User: What surface does this binder cover on its target, a Pseudomonas peptidase inhibitor I78 family protein?

Target: MREDGPAHVGPSNFNRKNTMTNEEVLRTLAHLVGTPYAPALKDTIRTLTGRTRVVGPNEMCTREYDVERIQIKAGADLLIQGFDFN

Starting minibinder, 94 residues: SRILAAARLLRDASKDNPDFANHHKAAEALIAKAEGSTADTLTVTTEASGKSKYSDIEMNPGYDEDGEPMRFRLDSVFDKKKNTYTHTLRLLPQ

Co-folded model of the target and the binder:
């Protein structure tokens, strides 16, 4: 018997933070590309991905390496172009 | 000048954030020094408001007033004896 029902994965807050890969984060956030950035989006991304460290465009980023930190890329028009991890 | 634009972005990004109070002071001093400069690197020394939680930063990404992309970083070194930070603002390649 291999079925637990859907609650194990579907309704959770996007797997535990330390188990979601950067590729899975990109897929989860793909629908945001081309949409406007606003500062409230950072909390939305934290919730969707389980990642606590999210840096927006035109924000200061500390220089330590963190493969789990999400960097939001946007142009001068504040339309989201993609995401980096560092 | 591009270094002046970077200093202004740093000022705006650090405004009203106590975690970056020393960086805001740095930005104000850098703006004054950057006027008329074509340098890619500027250094200032400022009185510290305590040791910062973070010392080195980069903008992610930054855009100037004309919408042109800016990459730059600020490296900051605390001098405990003098209670000062020495900050170096450096433009980075795209």
């Amino acid at each position: 018997m291999r079925e637990d029902g859907p609650a194990h994965v579907g309704p959770s807050n996007f797997n535990r933070k330390n188990t979601m890969t950067n590729e899975e984060v990109l897929r989860t956030l793909a629908h945001l590309v081309g949409t406007p950035y606003a500062p409230a989006l950072k909390d939305t991304i934290r919730t969707l991905t389980g990642r606590t460290r999210v840096v927006g465009p035109n924000e200061m980023c500390t220089r330590e390496y963190d493969v789990e930190r999400i960097q939001i890329k946007a142009g001068a028009d504040l339309l989201i172009q993609g995401f980096d991890f560092n | 000048s591009r270094i002046l634009a970077a200093a202004r972005l740093l000022r705006d990004a650090s405004k009203d954030n106590p975690d970056f109070a020393n960086h805001h002071k740095a930005a104000e001093a850098l703006i004054a020094k950057a006027e008329g400069s074509t340098a890619d690197t500027l250094t200032v020394t400022t009185e510290a408001s305590g040791k910062s939680k973070y010392s080195d930063i980069e903008m992610n990404p930054g855009y100037d007033e004309d919408g042109e992309p800016m990459r730059f970083r600020l490296d900051s070194v605390f001098d405990k004896k003098k209670n000062t930070y020495t900050h170096t603002l450096r433009l980075l390649p795209q």

Reply: It covers the target loop from Asn58 to Arg63 and a neighbouring patch that includes Gln71, Ala74, Gly75 and Ala76. A binder strand runs along that loop, making backbone hydrogen bonds. All structures and binding outcomes here are computed from models of the complex, with nothing measured.

User: The binder's Arg73 lies against the target's Arg63, two positive charges together. What does arginine 73 to glutamate do?

Reply: Predicted binding stays about the same. The candidate has no reliably modelled position on the target, so it is unclear whether the opposite charges pair. The starting design remains the current lead.

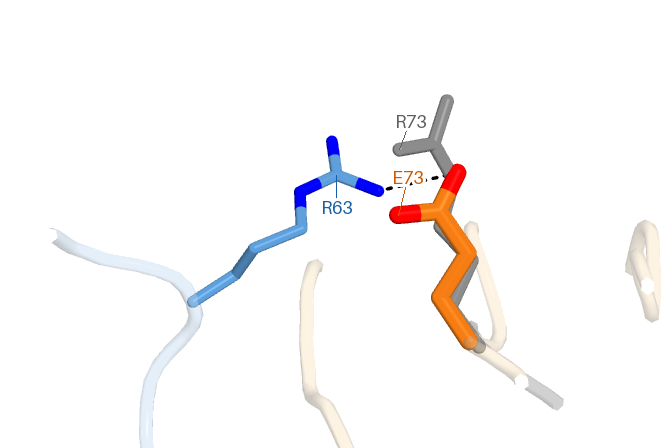
Arginine 73 to glutamate near target Arg63, with the old side chain gray, the new one orange and target residues blue. Only one of the repeated predictions is pictured each time, with dashes for its possible hydrogen bonds; the text counts only contacts that most of the models share.

User: Binder Glu58 forms a salt bridge with target Arg63 and a backbone hydrogen bond with Cys61. How about glutamate 58 to leucine?

Reply: That is predicted to weaken binding. The new contacts are uncertain, but leucine cannot form a salt bridge, which may explain the loss.

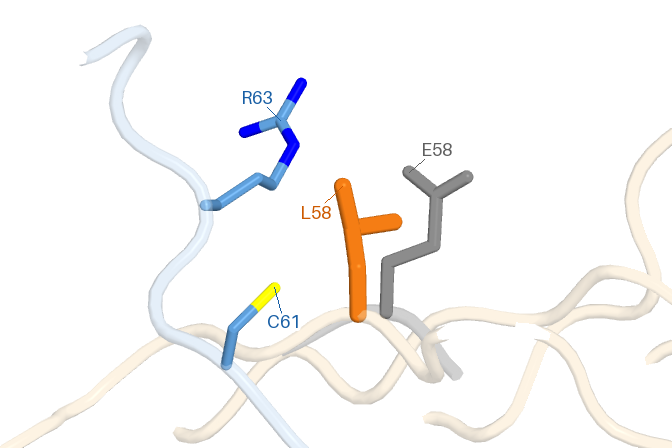
Glutamate 58 to leucine, with target Cys61 and Arg63.

User: Binder Tyr63 rests on target Ala74, Gly75 and Ala76, hydrogen bonding to Asn58 and the Ala74 backbone. What about tyrosine 63 to phenylalanine?

Reply: The prediction is essentially unchanged, so tyrosine stays. Phe63 touches only Gly75, and binder Glu58 loses its salt bridge to target Arg63. These contacts don't explain why the candidate holds level.

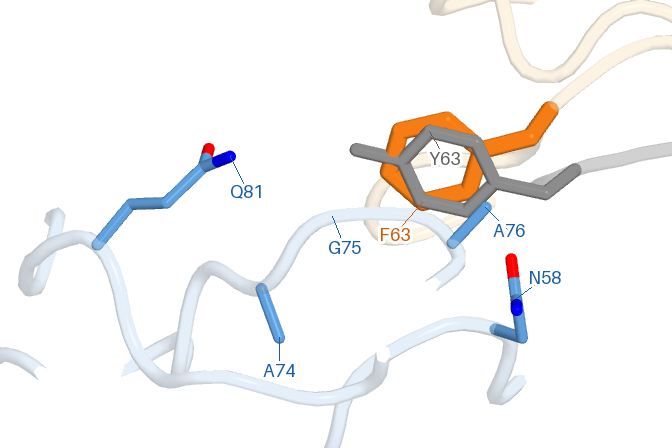
Tyrosine 63 to phenylalanine, with target Asn58, Ala74, Gly75 and Ala76.

User: And tyrosine 63 to valine, against that same patch?

Reply: Valine is predicted to weaken binding, and the binder's placement becomes uncertain. A short, branched side chain probably cannot reach across the surface that either aromatic ring can.

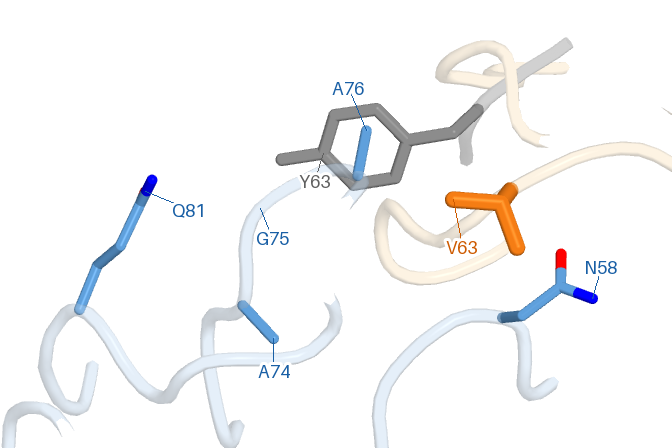
Tyrosine 63 to valine, with target Asn58, Ala74, Gly75 and Ala76.

User: Binder Asn83 sits in a strand with no consistent target contact. What happens with asparagine 83 to lysine?

Reply: Binding is expected to be much the same, and the change is not kept. Lysine also makes no lasting contact. The salt bridge from binder Glu58 to target Arg63 disappears again without evident cost, so its loss alone may not explain the Leu58 result.

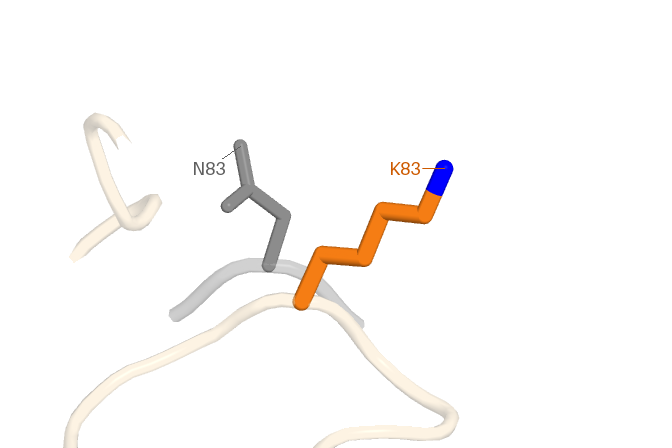
Asparagine 83 to lysine, with no target residue near enough to draw.

User: Phe20, in a binder loop, leans on target Met60. How does phenylalanine 20 to histidine fare?

Reply: It makes little difference to predicted binding, so Phe20 stays. The modelled complex is too uncertain to show whether the more polar ring still meets Met60.

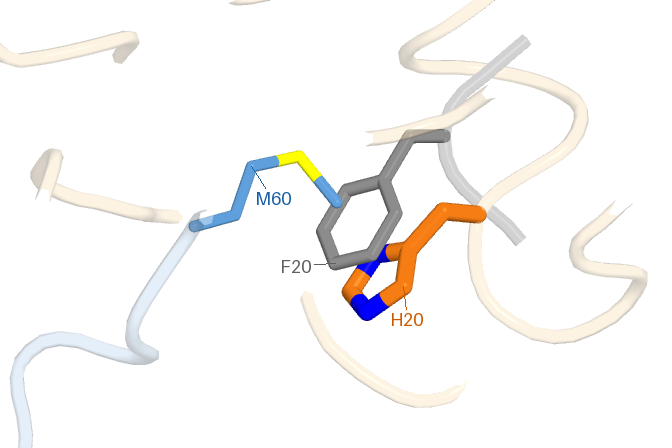
Phenylalanine 20 to histidine, beside target Met60.

User: Binder Pro61, in the loop after the interface strand, makes a backbone hydrogen bond with target Asn58. What about proline 61 to alanine?

Reply: This is predicted to strengthen binding greatly, and the candidate becomes the current lead. Ala61 keeps that bond and also nestles against target Gln71 and Lys73. Removing proline's rigid ring may let the loop settle closer. Meanwhile, binder Ser14 eases away from target Met60, and binder Tyr63 loses its hydrogen bond to the Ala74 backbone.

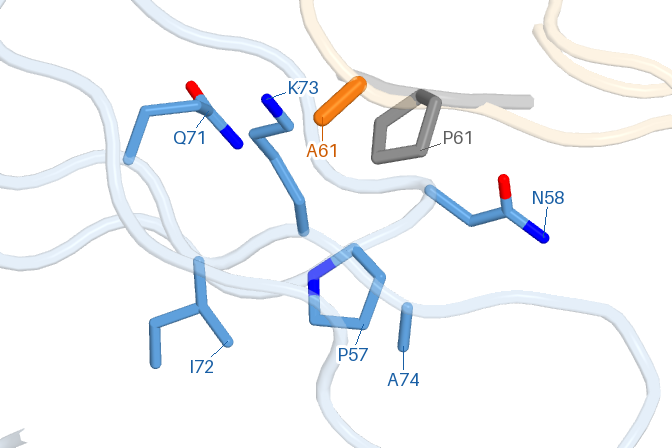
Proline 61 to alanine, with target Asn58, Gln71, Lys73 and their neighbours.

User: Leu10, in the binder's first helix, only grazes target Met60 in this lead. What does leucine 10 to alanine do?

Reply: It is predicted to weaken binding sharply, leaving no dependable placement on the target. Such a light contact hardly explains that. Leucine may also support the binder's own fold, holding the helix in position by Met60.

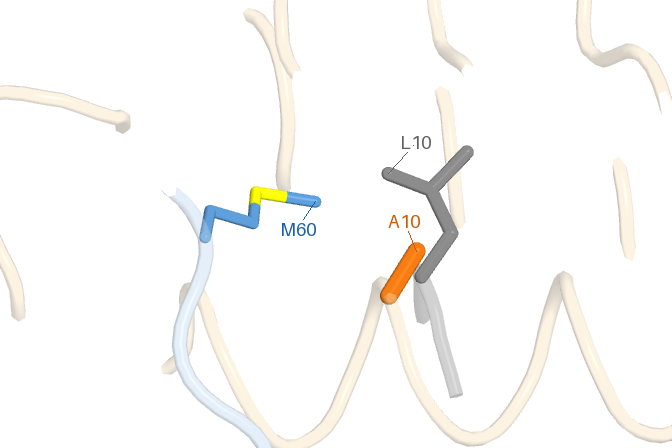
Leucine 10 to alanine, near target Met60.

User: Binder Ile57, on the interface strand, also touches target Met60. How about isoleucine 57 to valine?

Reply: The change is predicted to strengthen binding, so Val57 joins Ala61 in the current lead. Valine still touches Met60, and the contacts show no clear cause. Perhaps it fits more comfortably, being one carbon smaller with the same strand-friendly branching.

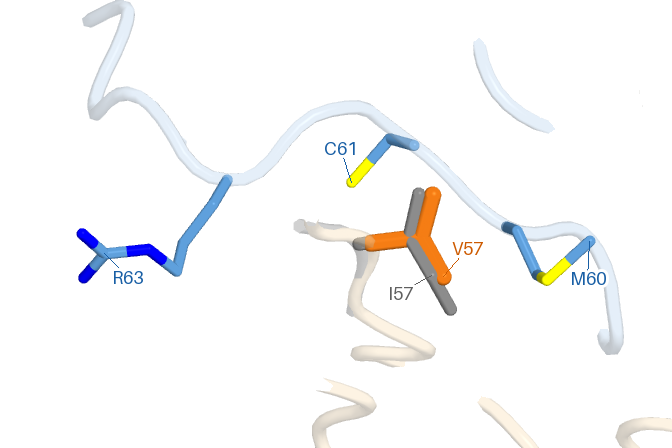
Isoleucine 57 to valine, with target Met60, Cys61 and Arg63.

User: Asp56, in a binder loop, now lies against target Arg63 and forms a salt bridge with it. What about aspartate 56 to tryptophan?

Reply: Binding is predicted to weaken. Trp56 contacts target Arg63 and Glu64, and binder Phe20 reaches target Thr62, but the salt bridge is gone and binder Glu58 and Arg73 no longer rest against Arg63. The bulky ring probably disturbs the arrangement around that arginine.

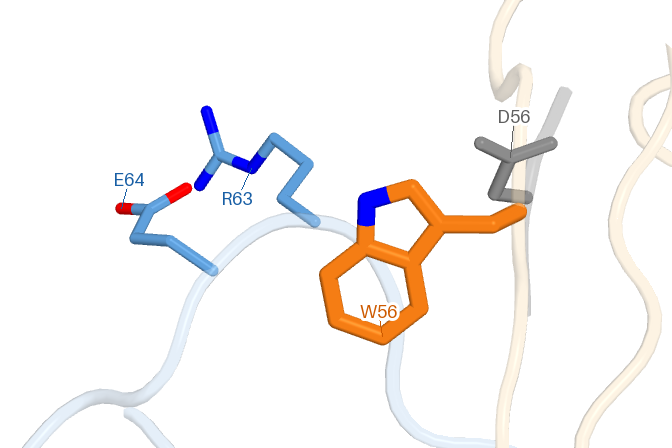
Aspartate 56 to tryptophan, with target Arg63 and Glu64.

User: In the current lead, binder Tyr63 touches target Asn58, Ala74, Gly75 and Ala76, and its backbone bonds to Asn58. What does tyrosine 63 to phenylalanine do here?

Reply: Here it is predicted to strengthen binding greatly, and Phe63 is carried forward with Val57 and Ala61. The ring keeps all those contacts, and the backbone bond survives. In the starting design, tyrosine's hydroxyl bonds to Ala74, but that bond vanishes with Ala61. Removing an unpaired polar group plausibly makes the ring easier to bury, which would explain why the same change is neutral in one setting and helpful in another.

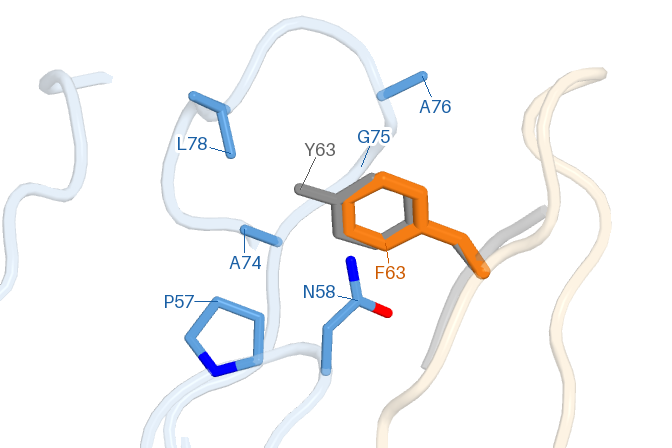
Tyrosine 63 to phenylalanine, with target Pro57, Asn58, Ala74, Gly75, Ala76 and Leu78.

User: Binder Met59, on the interface strand, lies across target Asn58 and Glu59. What about methionine 59 to arginine?

Reply: Arginine is predicted to weaken binding substantially. It hydrogen bonds to Asn58 and touches target Met60, but does not pair with Glu59. Binder Asp56 gains a backbone bond to target Arg63, while binder Phe63 loses contact with Ala74. The long, charged side chain seems to shift the fit at a cost the new bonds don't repay.

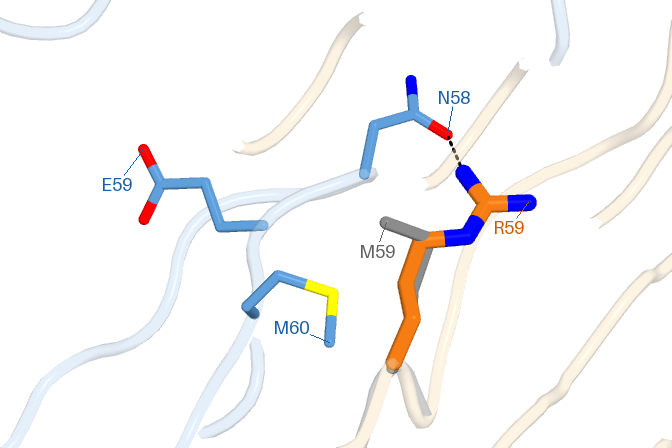
Methionine 59 to arginine, with target Asn58, Glu59 and Met60.

User: Binder Asp56 touches target Arg63 without a salt bridge in this lead. How does aspartate 56 to glutamate fare?

Reply: Predicted binding holds about level, so aspartate stays. Glu56 adds both a salt bridge and a backbone hydrogen bond with Arg63. Their benefit may be offset by the cost of shedding water and restraining a longer side chain.

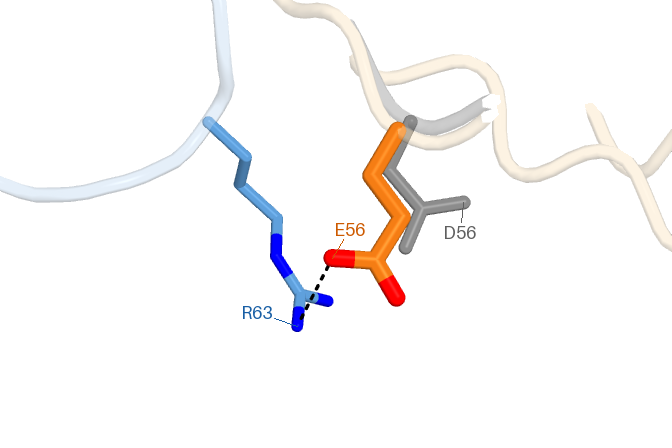
Aspartate 56 to glutamate, beside target Arg63.

User: Ser14, on the binder's first helix, just brushes target Met60. What happens with serine 14 to asparagine?

Reply: That is predicted to weaken binding severely. Asn14 contacts target Glu59 and Met60 and bonds to the Met60 backbone. However, binder Ala61 and Phe63 both lose their hydrogen bonds to target Asn58, and Ala61 leaves Gln71. The larger residue probably levers the binder out of position.

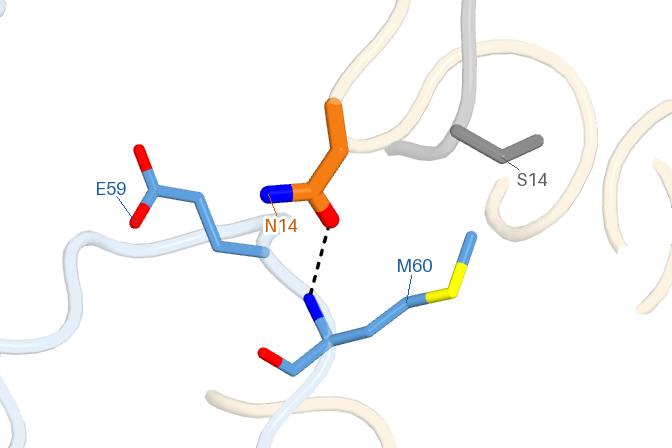
Serine 14 to asparagine near target Glu59 and Met60, with the old binder laid onto the new pose.

User: Binder Ala61 sits against target Gln71 and Lys73, with its backbone bonded to Asn58. What about alanine 61 to leucine?

Reply: Predicted binding weakens by a wide margin. Leu61 keeps the backbone bond but loses Gln71 and Lys73, and binder Phe63 no longer rests against Asn58. With both proline and leucine faring worse than alanine, this spot appears to suit a small side chain.

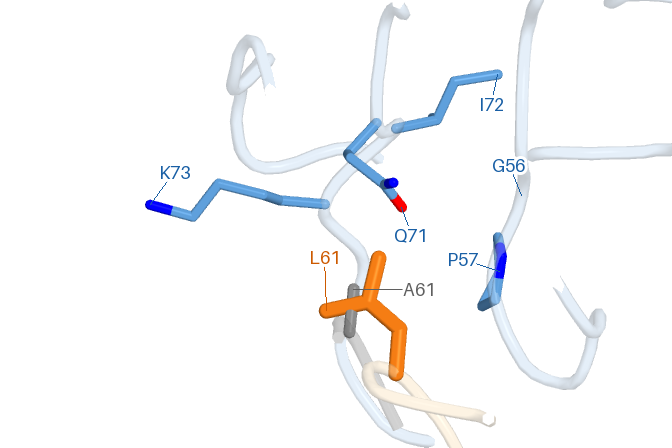
Alanine 61 to leucine, with target Gly56, Pro57, Gln71, Ile72 and Lys73.

User: Back at binder Met59, which lies across target Asn58 and Glu59, what does methionine 59 to leucine do?

Reply: It is predicted to weaken binding greatly. Leu59 touches target Met60 instead. Binder Leu9 picks up target Glu59, and binder Phe20 and Val57 reach Thr62, but binder Leu10 loses Met60, and Ala61 loses both its Asn58 bond and its Gln71 contact. As arginine also fares poorly, methionine's slim, flexible, uncharged chain may be what fits.

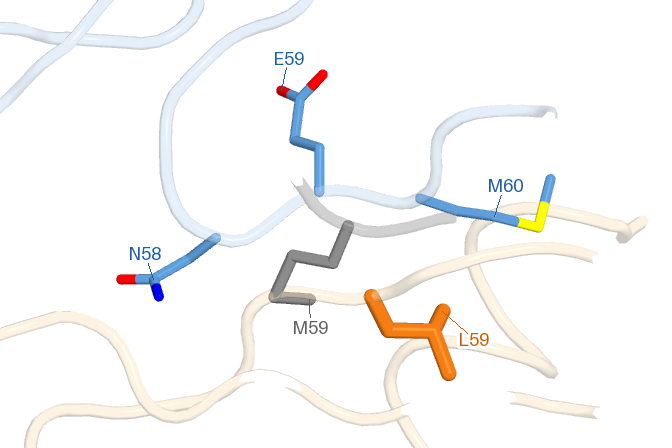
Methionine 59 to leucine, with target Asn58, Glu59 and Met60.

User: Which design comes out best overall?

Reply: The one combining proline 61 to alanine, isoleucine 57 to valine and tyrosine 63 to phenylalanine. It is predicted to bind far more strongly than the start, and its interface is modelled with confidence.

Final sequence: SRILAAARLLRDASKDNPDFANHHKAAEALIAKAEGSTADTLTVTTEASGKSKYSDVEMNAGFDEDGEPMRFRLDSVFDKKKNTYTHTLRLLPQ

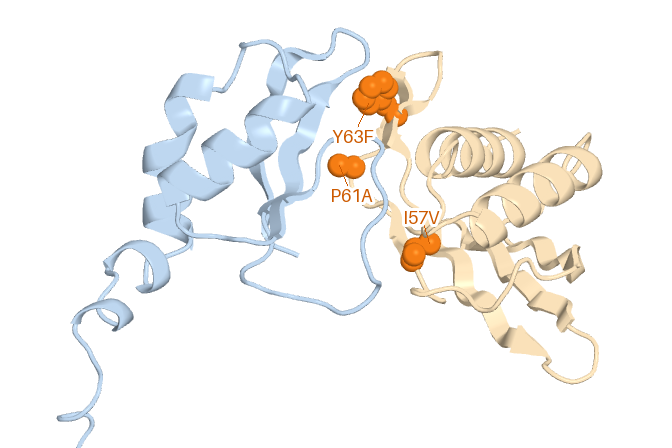
The whole final complex, with the target pale blue, the binder pale orange and side chains that differ from the start as orange spheres.

User: What does this target want from a binder?

Reply: The predictions favor a binder whose backbone follows the target loop, with binder position 58 hydrogen bonded to target Cys61, and positions 61 and 63 to target Asn58. They prefer a small alanine at 61 against target Gln71 and Lys73, and a flexible methionine at 59 across target Asn58 and Glu59. Position 63 does best with an aromatic ring over target Ala74 to Ala76, specifically phenylalanine once Ala61 and Val57 are present.

Around target Met60, they favor a nonpolar cluster of binder Leu10, Ala13, Phe20 and Val57, although histidine at 20 comes out about level. Target Arg63 sits among binder Asp56, Glu58 and Asp75, yet an extra salt bridge there brings no predicted gain.

The predictions argue against bulk at binder positions 14, 56 and 61, shrinking Leu10 or the ring at 63, leucine at 58, and arginine or leucine at 59. New contacts appear to be a poor trade whenever they loosen the hold on target Asn58 and the patch beside it.